# An antibody Fv against a bacterial DUF4911 domain-containing protein: design review

The target was a bacterial DUF4911 domain-containing protein, and the binder was an antibody Fv, a heavy-chain variable domain paired with a light-chain one. Structures and binding effects alike were computed, the latter from a structure prediction model's scoring of the interface; nothing was measured, and whether any of these designs really binds is unknown.

Target sequence: MSPSHEKGTAFESSVIAIPPARIAEFKAIIESYDNLATLRTEDPRRHHLRLYFASDQKDTVNQLIESLRERFEIRRLL

Starting design, heavy chain then light chain: VH: EVKLVESGGGLVQPGGSLKLSCATSGFTFSNHAMYWVRQNSEKRLEWVAFITKSGSSTFYADIVKGRFTISRDNAKNTLYLQMSRLKSEDTAMYYCTRVKFQITPNGKRFLPVDDWGQGTLVTVSA VL: DIQMTQTTSSLSASLGDRVTISCRASQDLLKWLNWYQQKPDGTVKLLIFYASSLQSGVPSRFSGSGSGTDYSLTISNLEQEDIATYFCQQSYSFPWTFGGGTKLEIL

Computed backbone of the complex, before any changes:
């Protein structure tokens, strides 16, 4: 949560798991889409990641994840 | 018109250092991830280093890791590659390249490298 | 690392011909395969991404196909400006490796 005023869209998140060897590349791909989503480590021991995005971008984020799902062996956890 | 102009190449002895620059114009530099790609004397192309649009994450080919540092100055629209402990195997034409978001007609999303500079030559020899 | 093989290093053809350049990967790329053109002056541009998607501004005489480990670039109705070296590149996993290139010459 920002300490300053933020206008606009509510944010949501999802938790995913990806093979550890692919996490860095996956992060780079997600961050290369302009302001679509932010990735953070959720649990470094389990290699769980949390993906943050604006609620109005949810469908676009889901489409991006599905397009990468097989390539990165993504498992949706939450 | 997108322009990527590399500079800073030259002749250097093994163990030496060089800093490459890539001046960019014609697009919003801070919205794009960037790469360095090199082409050696055998004409093979290799990824060297990648940097996210904010500079928050960097990635390196194993053969340059620990010796090269990619960086960017978004206020100056410039990408950099600091090269240290240079080896003869690092002799190559170094290209500055840009990542661009692409969508196929069937809606799939990709981040190909779409624009390349003309390159700057680095020669490492005794 | 994923090895990319272009077994044909050089290819000659006539204006107006149709040519096909092949690229083979050491593992399934799930179509994460791109094609680049390098002109004799060293200029490089993207032609095809995701195996078959044409980059904006590239003439429609260029097309890509393939899946799994086997991919092709086809150039129909060859023009003089198509003199170049063509490289495939996998973007399935780091490091994003390139094929050795196929040099196209026009008789």
């Amino acid at each position: 949560m920002s300490p300053s005023h933020e206008k606009g869209t509510a944010f949501e998140s999802s938790v995913i798991a990806i093979p550890p060897a692919r996490i860095a590349e996956f992060k780079a791909i997600i961050e290369s889409y302009d302001n679509l989503a932010t990735l953070r480590t959720e649990d470094p021991r389990r290699h769980h990641l949390r993906l943050y995005f604006a609620s109005d971008q949810k469908d676009t984020v889901n489409q991006l994840i599905e397009s990468l799902r097989e390539r990165f062996e993504i498992r949706r956890l939450l | 018109e997108v322009k990527l102009v590399e500079s800073g190449g030259g002749l250097v002895q093994p163990g030496g250092s060089l800093k490459l620059s890539c001046a960019t114009s014609g697009f919003t530099f801070s919205n794009h991830a960037m790469y360095w790609v090199r082409q050696n004397s055998e004409k093979r192309l290799e990824w060297v280093a990648f940097i996210t649009k904010s500079g928050s994450s960097t990635f390196y080919a194993d053969i340059v890791k620990g010796r090269f540092t990619i960086s960017r100055d978004n206020a100056k629209n410039t990408l950099y590659l600091q090269m240290s402990r240079l080896k003869s195997e690092d002799t190559a034409m170094y290209y500055c390249t840009r990542v661009k978001f692409q969508i196929t007609p069937n809606g799939k999303r990709f981040l190909p490298v779409d624009d390349w500079g003309q390159g700057t030559l680095v020669t490492v020899s005794a | 690392d994923i090895q990319m093989t272009q077994t044909t290093s050089s290819l000659s053809a006539s204006l107006g011909d149709r040519v096909t350049i092949s690229c083979r990967a050491s593992q399934d790329l799930l179509k994460w395969l791109n094609w680049y053109q390098q002109k004799p002056d060293g200029t490089v541009k993207l032609l095809i991404f995701y195996a078959s998607s044409l980059q904006s501004g590239v003439p429609s005489r260029f097309s890509g196909s393939g899946s799994g480990t086997d991919y092709s670039l086809t150039i129909s109705n060859l023009e003089q400006e198509d003199i170049a070296t063509y490289f495939c590149q996998q973007s399935y996993s780091f490091p994003w490796t390139f094929g050795g290139g196929t040099k196209l010459e026009i008789l």

Residues are numbered sequentially along each chain, not by an antibody scheme.

## The site and the starting interface

The target surface was formed by two helical stretches and a short loop. The first stretch ran from R22 to S32 and mixed small or greasy residues (A24, A28, I29) with acidic ones (E25, E31). The loop residues Y33 and D34 followed it. The second stretch included L68, E70 and R71.

In the starting model, the heavy chain covered the first helix and the loop. CDR-H2 placed F50, T52 and F59 against A28, S56 in a hydrogen bond with E31, and K53 in a salt bridge with D34. CDR-H3 met Y33 through F101, R109 and L111. The light chain sat nearer the second helix, with L30 and W32 of CDR-L1 and Y92 of CDR-L3 around R71, while F94 reached E25.

Each mutant below was compared with the reference, meaning the best design up to that point, and replaced it only if its predicted binding was better.

## Heavy-chain F50A and K53Y with light-chain Y92E

For F50A, K53Y and Y92E together, the model expected binding to fall sharply, so the starting design remained the reference. F50 had packed against target A28, K53 had paired with D34, and Y92 had packed against R71 while its backbone hydrogen-bonded to R22 and R71. The mutant was not placed with confidence, so its new contacts cannot be read. One plausible factor is that alanine offered much less surface to A28 than phenylalanine, but the three mutations were not separated.

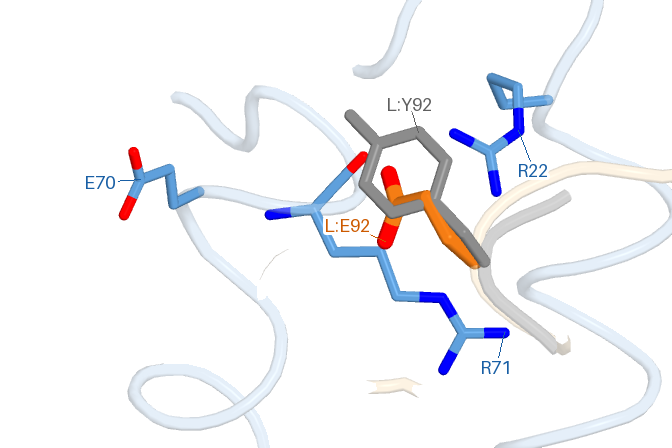
Light-chain Y92E (old side chain gray, new one orange, target blue), laid onto the reference pose near target R22, E70 and R71. In every panel, a dashed line is a polar contact in that particular model; the text goes by what most predictions agree on, which may be fewer bonds.

## Heavy-chain S56H and F110Y with light-chain Y92E

In simulations of the complex, the S56H, F110Y and Y92E mutant bound far less favorably than the reference, which stayed in place. S56, in CDR-H2, had hydrogen-bonded to target E31, and F110, in CDR-H3, had only grazed Y33. Again the model gave no dependable placement. On charge alone, a glutamate at 92 near the target's R22 and R71 might look attractive, so simple charge matching does not explain this result, and the contacts cannot assign it to any one mutation.

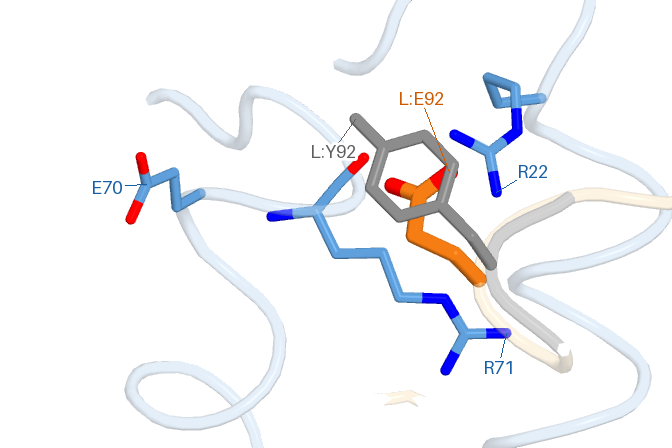
Light-chain Y92E, laid onto the reference pose, with target R22, E70 and R71.

## Heavy-chain R109S with light-chain L30R

With R109S and L30R, binding came out weaker than for the reference in the predictions, and the pair was not carried forward. R109, in CDR-H3, had packed against target Y33 and hydrogen-bonded to it through its backbone. L30, in CDR-L1, had lain against E70 and R71. Neither new residue was positioned confidently. Serine's short side chain probably could not replace the arginine's packing, though L30R may have contributed as well.

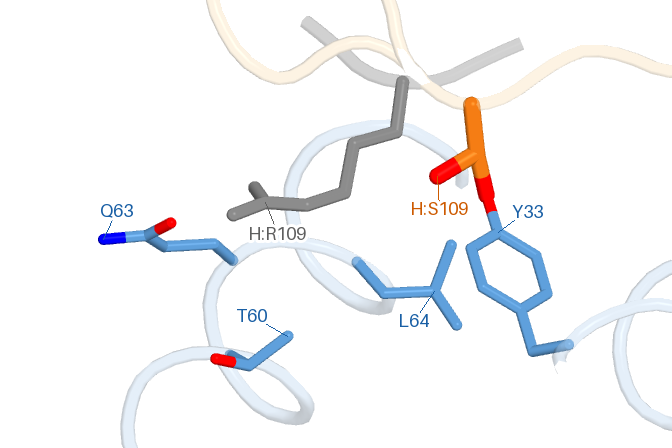
Heavy-chain R109S, with target Y33, T60, Q63 and L64.

## Heavy-chain R109M

For R109M, the model expected binding to rise, and this mutant became the reference. The backbone hydrogen bond to target Y33 and the packing against that residue both survived, while M109 also packed against Q63 and L64. Elsewhere, heavy-chain K53 gained a hydrogen bond to N35. The likely reason is that methionine, long and uncharged, suited the greasy surface of L64 better than a charged arginine did. As a single mutation, this was a clean comparison.

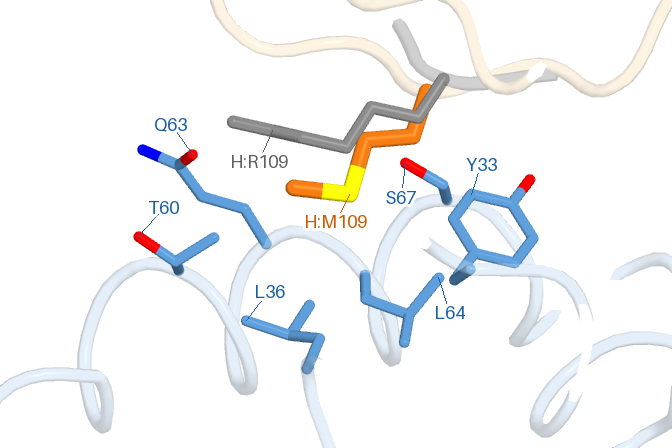
Heavy-chain R109M, with target Y33, L36, T60, Q63, L64 and S67.

## Heavy-chain F50W with light-chain L30V and W32F

In the simulated complex, the F50W, L30V and W32F mutant bound far less favorably than the reference, which was kept. By this stage F50 made only slight contact with target A28 and S32, while L30 packed against E70 and W32 against L68 and R71. No confident arrangement was returned for the mutant. Both light-chain mutations shortened or narrowed a side chain facing the second helix, which may have cost packing there, but the added bulk of tryptophan at 50 could equally have mattered.

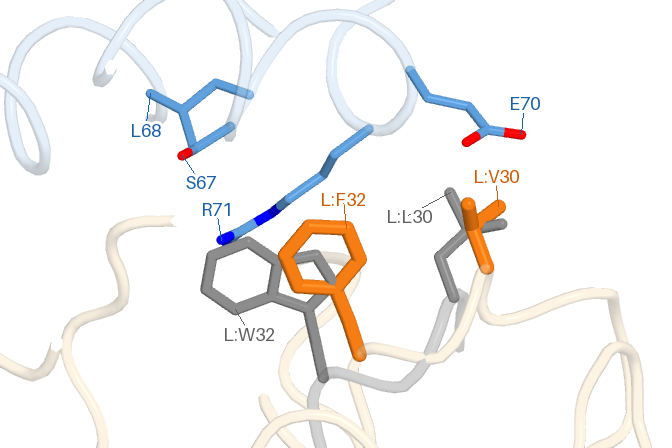
Light-chain W32F and L30V, with target S67, L68, E70 and R71.

## Light-chain S91D

With S91D, binding came out stronger than for the reference by prediction, and the mutation was carried forward. Residue 91 lies in CDR-L3, and its backbone hydrogen bond to target R71 was the same before and after. The listed contacts therefore do not explain the gain. A negative charge in the general neighborhood of an arginine could be mildly helpful, but no direct pairing by the new side chain was seen.

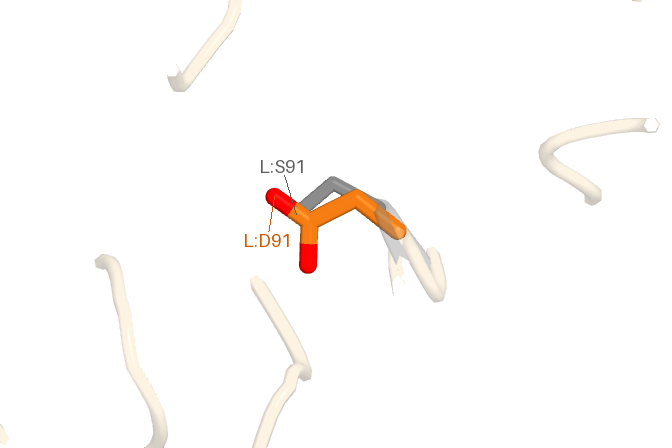
Light-chain S91D, with no target residue close enough to be drawn.

## Heavy-chain S56T and F59L with light-chain L30G

For S56T, F59L and L30G, the model expected binding to fall, and the reference did not change. T56 kept the hydrogen bond to target E31. L59, in CDR-H2, still packed against A24 and A28 but lost E25, and G30 no longer held any steady contact where L30 had packed against E70. Small gains appeared at heavy-chain F50, K53 and S57, yet they did not offset the deficit. Lost side-chain surface at 59 and 30 is a reasonable explanation, with the share of each unknown.

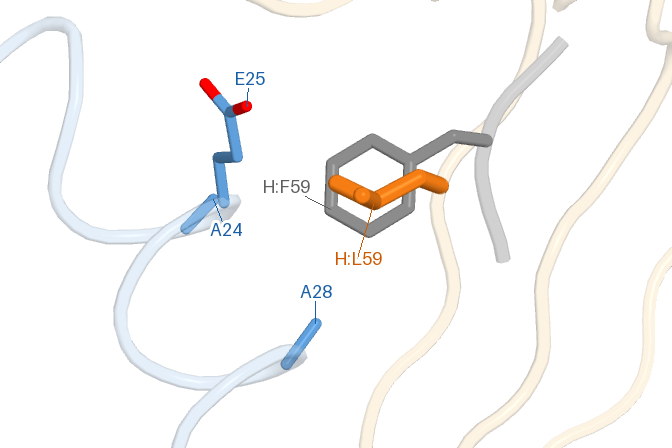
Heavy-chain F59L, with target A24, E25 and A28.

## Heavy-chain A33E

In simulations with the target, the A33E mutant bound far less favorably than the reference, which stayed. A33, in CDR-H1, had barely met target S32. E33 packed against S32 and hydrogen-bonded to it, but it also brought a negative charge close to E31. Heavy-chain K53 lost its bond to N35, F59 its contact with E25, and M109 its backbone hydrogen bond to Y33. Repulsion between the two glutamates is the likeliest cause, and since the mutation was made alone, the predicted loss belongs to it.

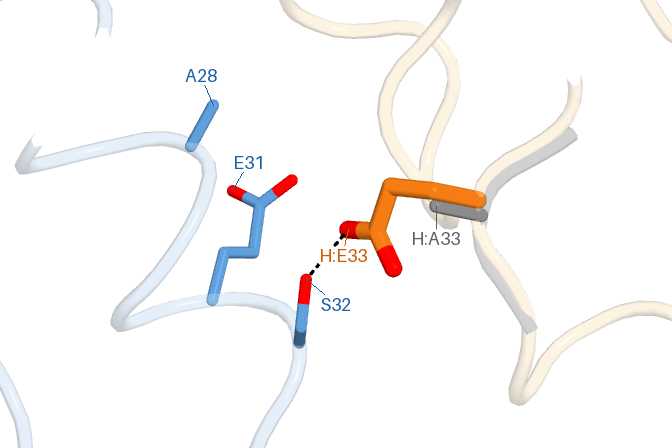
Heavy-chain A33E, with target A28, E31 and S32.

## Heavy-chain K53P with light-chain W96R

With K53P and W96R, computed binding came out stronger than for the reference, and both mutations were carried forward. K53 had hydrogen-bonded to N35 and to the backbone of E31; P53 instead packed against E31 and S32. W96, in CDR-L3, had touched the target only lightly, whereas R96 formed a salt bridge with E25, despite sitting near the like-charged R71. Heavy-chain N31 gained packing against D34, and L111 lost I29. The new salt bridge offers a sensible reason for the gain, but the two mutations were never tested apart.

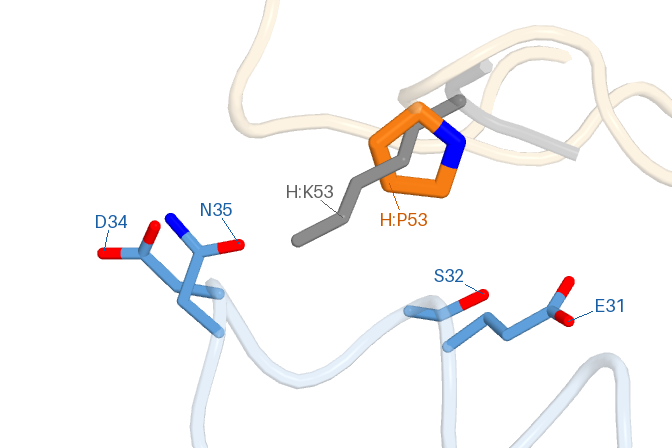
Heavy-chain K53P, with target E31, S32, D34 and N35.

## Heavy-chain G107E with light-chain D91G and Y92W

For G107E, D91G and Y92W, the model expected binding to drop a long way, so the reference held. G107, in CDR-H3, had hydrogen-bonded to target Q63 through its backbone; E107 had no steady contact. G91 kept its backbone bond to R71. W92 kept its backbone bonds to R22 and R71 and its packing, but lost the side-chain hydrogen bond that Y92 had made to the backbone of R71. Heavy-chain N31 also lost D34. The missing Q63 bond may be part of the cause, though the blame cannot be divided.

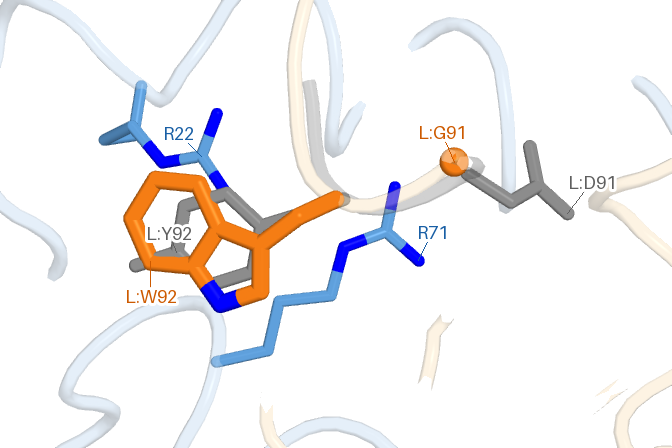
Light-chain Y92W and D91G, with target R22 and R71.

## Heavy-chain N31S and F101P

In the modelled complex, the N31S and F101P mutant bound more favorably than the reference and replaced it. N31, in CDR-H1, had packed against target D34; S31 did so too and added a hydrogen bond. P101, in CDR-H3, packed against Y33 as F101 had. M109 gained T60 and L111 regained I29, while F59 lost E25. The new polar contact with the acidic D34 probably helped, but F101P came with it and may share the credit.

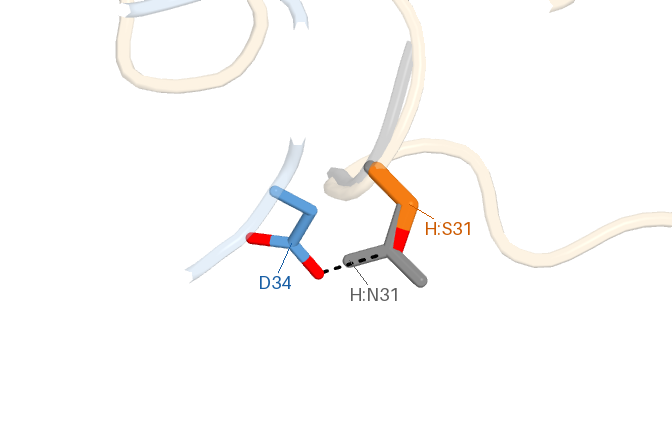
Heavy-chain N31S, with target D34.

## Heavy-chain S56G with light-chain Y92F

With S56G and Y92F, predicted binding came out about equal to the reference, so neither mutation was adopted. G56 lost the hydrogen bond to target E31 and barely reached it. F92 lacked the hydroxyl that had bonded to the backbone of R71, but kept its packing there and its backbone bonds to R22 and R71. Those retained contacts may explain why so little changed, although two small opposing effects could also have cancelled.

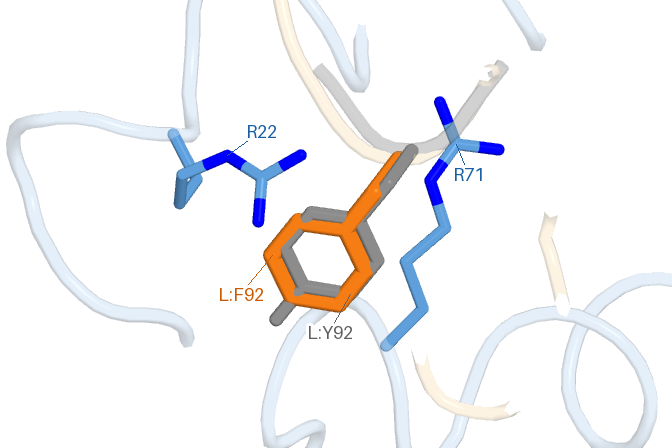
Light-chain Y92F, with target R22 and R71.

## Heavy-chain K108I and F110V with light-chain Y92F

For K108I, F110V and Y92F, the model expected binding to rise, and all three mutations entered the reference. K108, in CDR-H3, had barely met target S67, whereas I108 packed against it. V110 grazed Y33 much as F110 had, and F92 again kept its packing and backbone bonds while losing the side-chain one. The added contact at 108 is the clearest candidate for the gain, but it was not isolated.

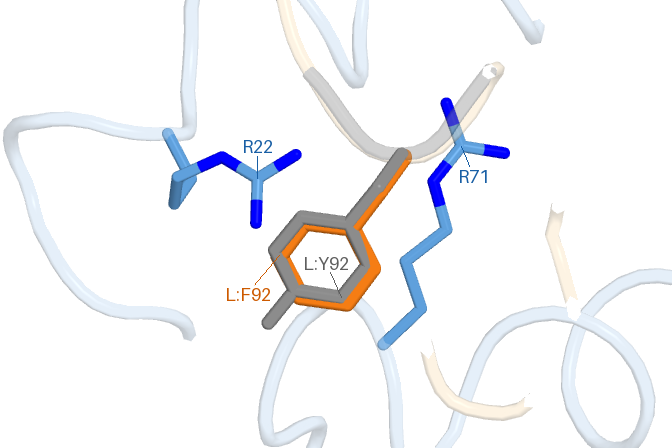
Light-chain Y92F, with target R22 and R71.

## Light-chain F92I

In simulations of the complex, the F92I mutant bound as favorably as the reference, and F92 was retained. I92 kept the packing against target R71 and the backbone hydrogen bonds to R22 and R71. An aromatic ring therefore seemed unnecessary here, probably because another greasy side chain could cover the same surface.

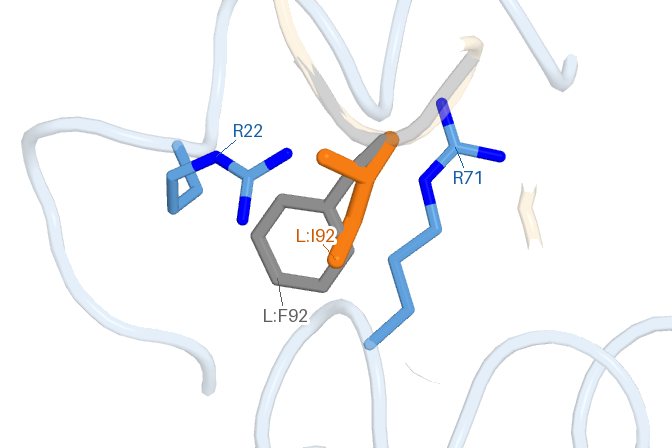
Light-chain F92I, with target R22 and R71.

## Heavy-chain S56T and M109D with light-chain F92L

With S56T, M109D and F92L, binding came out far weaker than for the reference in the predictions, and none was kept. T56 held its bond to target E31, and L92 held every contact of F92. D109, however, lost the packing of M109 against Y33, T60, Q63 and L64 and exchanged a backbone bond to S67 for one to Y33. Putting a short, charged side chain in a largely greasy contact is the likely cause, though the mutations were made together.

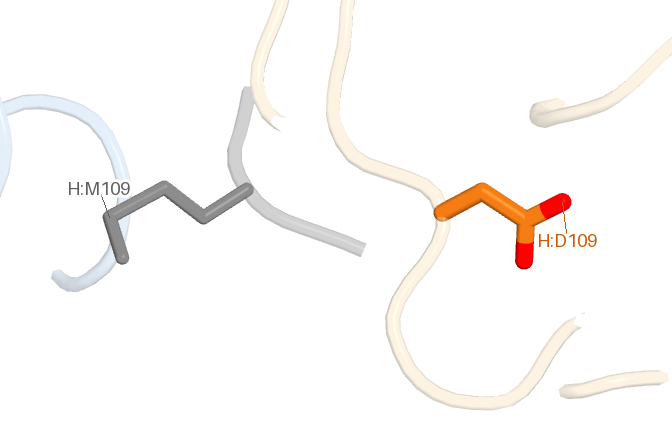
Heavy-chain M109D, with the old binder laid onto the new pose and no target residue close enough to be drawn.

## Heavy-chain T52W with light-chain F92M and S93G

For T52W, F92M and S93G, the model expected binding to fall severely, and the reference was unchanged. T52, in CDR-H2, had packed against target A28 and E31, F92 had its usual contacts around R71, and S93 had only brushed the target. The mutant's pose was not confident. Tryptophan is far larger than threonine and may not have fitted against the helix, but the contacts cannot confirm that.

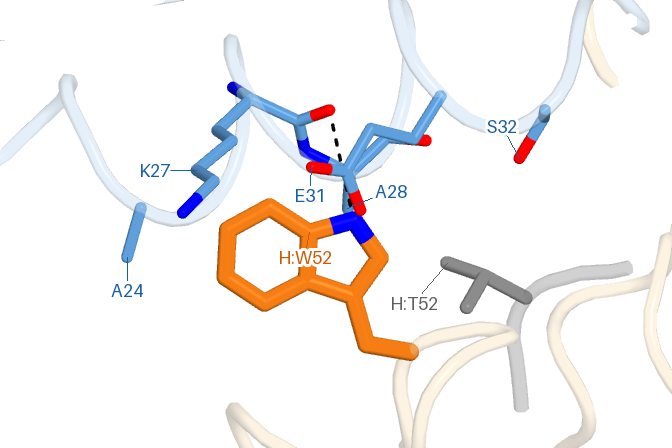
Heavy-chain T52W, with target A24, K27, A28, E31 and S32.

## The best design

The best predicted design was the mutant that introduced K108I, F110V and Y92F. Relative to the start, it carried heavy-chain N31S, K53P, F101P, K108I, R109M and F110V, and light-chain S91D, Y92F and W96R. Its computed binding was far better than that of the starting design, and its interface was modelled with confidence.

Best design, heavy chain then light chain: VH: EVKLVESGGGLVQPGGSLKLSCATSGFTFSSHAMYWVRQNSEKRLEWVAFITPSGSSTFYADIVKGRFTISRDNAKNTLYLQMSRLKSEDTAMYYCTRVKPQITPNGIMVLPVDDWGQGTLVTVSA VL: DIQMTQTTSSLSASLGDRVTISCRASQDLLKWLNWYQQKPDGTVKLLIFYASSLQSGVPSRFSGSGSGTDYSLTISNLEQEDIATYFCQQDFSFPRTFGGGTKLEIL

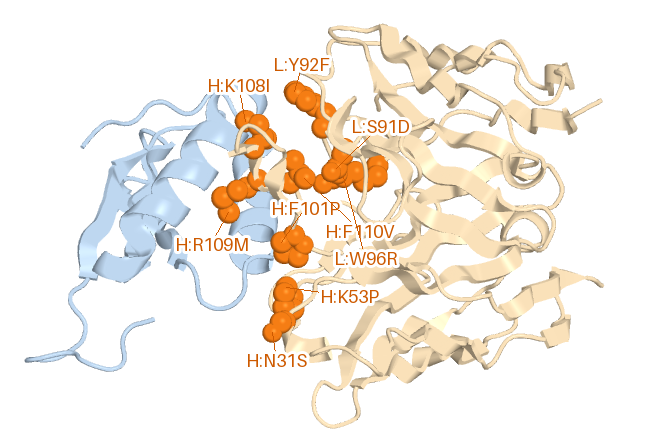
The whole complex, with the target pale blue, the binder pale orange and the side chains that differ from the start shown as orange spheres.

## What this target wants from a binder

The predictions favored a long, uncharged side chain at heavy-chain 109, where methionine covered target Y33, T60, Q63 and L64. Arginine was weaker in a direct comparison, and serine and aspartate appeared only in mutants that lost ground. Isoleucine at 108, against S67, looked useful but was not tested alone.

Against the first helix, they favored keeping heavy-chain 33 small, since glutamate there approached E31 and cost much of the predicted binding. Phenylalanine at 59 and threonine at 52 supplied packing around A28, and their replacements appeared only in losing combinations. Serine or threonine at 56 could bond to E31, but that bond may not be essential, because glycine was tolerated alongside Y92F. Serine at 31, facing D34, and proline at 53, against E31 and S32, came with gains shared with other mutations.

On the light chain, arginine at 96 could pair with E25, and aspartate at 91 helped for reasons the contacts left open. Position 92 accepted phenylalanine or isoleucine, provided that the packing against R71 and the backbone bonds to R22 and R71 remained; glutamate there featured in two severe losses, neither of which isolated it. Leucine at 30 and tryptophan at 32 are best left alone until single mutations say otherwise.

Overall, the predictions favored greasy contact around L64, small residues where the helix came close, and positive or neutral polar groups beside the target's acids. They advised against adding negative charge near E31 or trimming side chains that already packed well.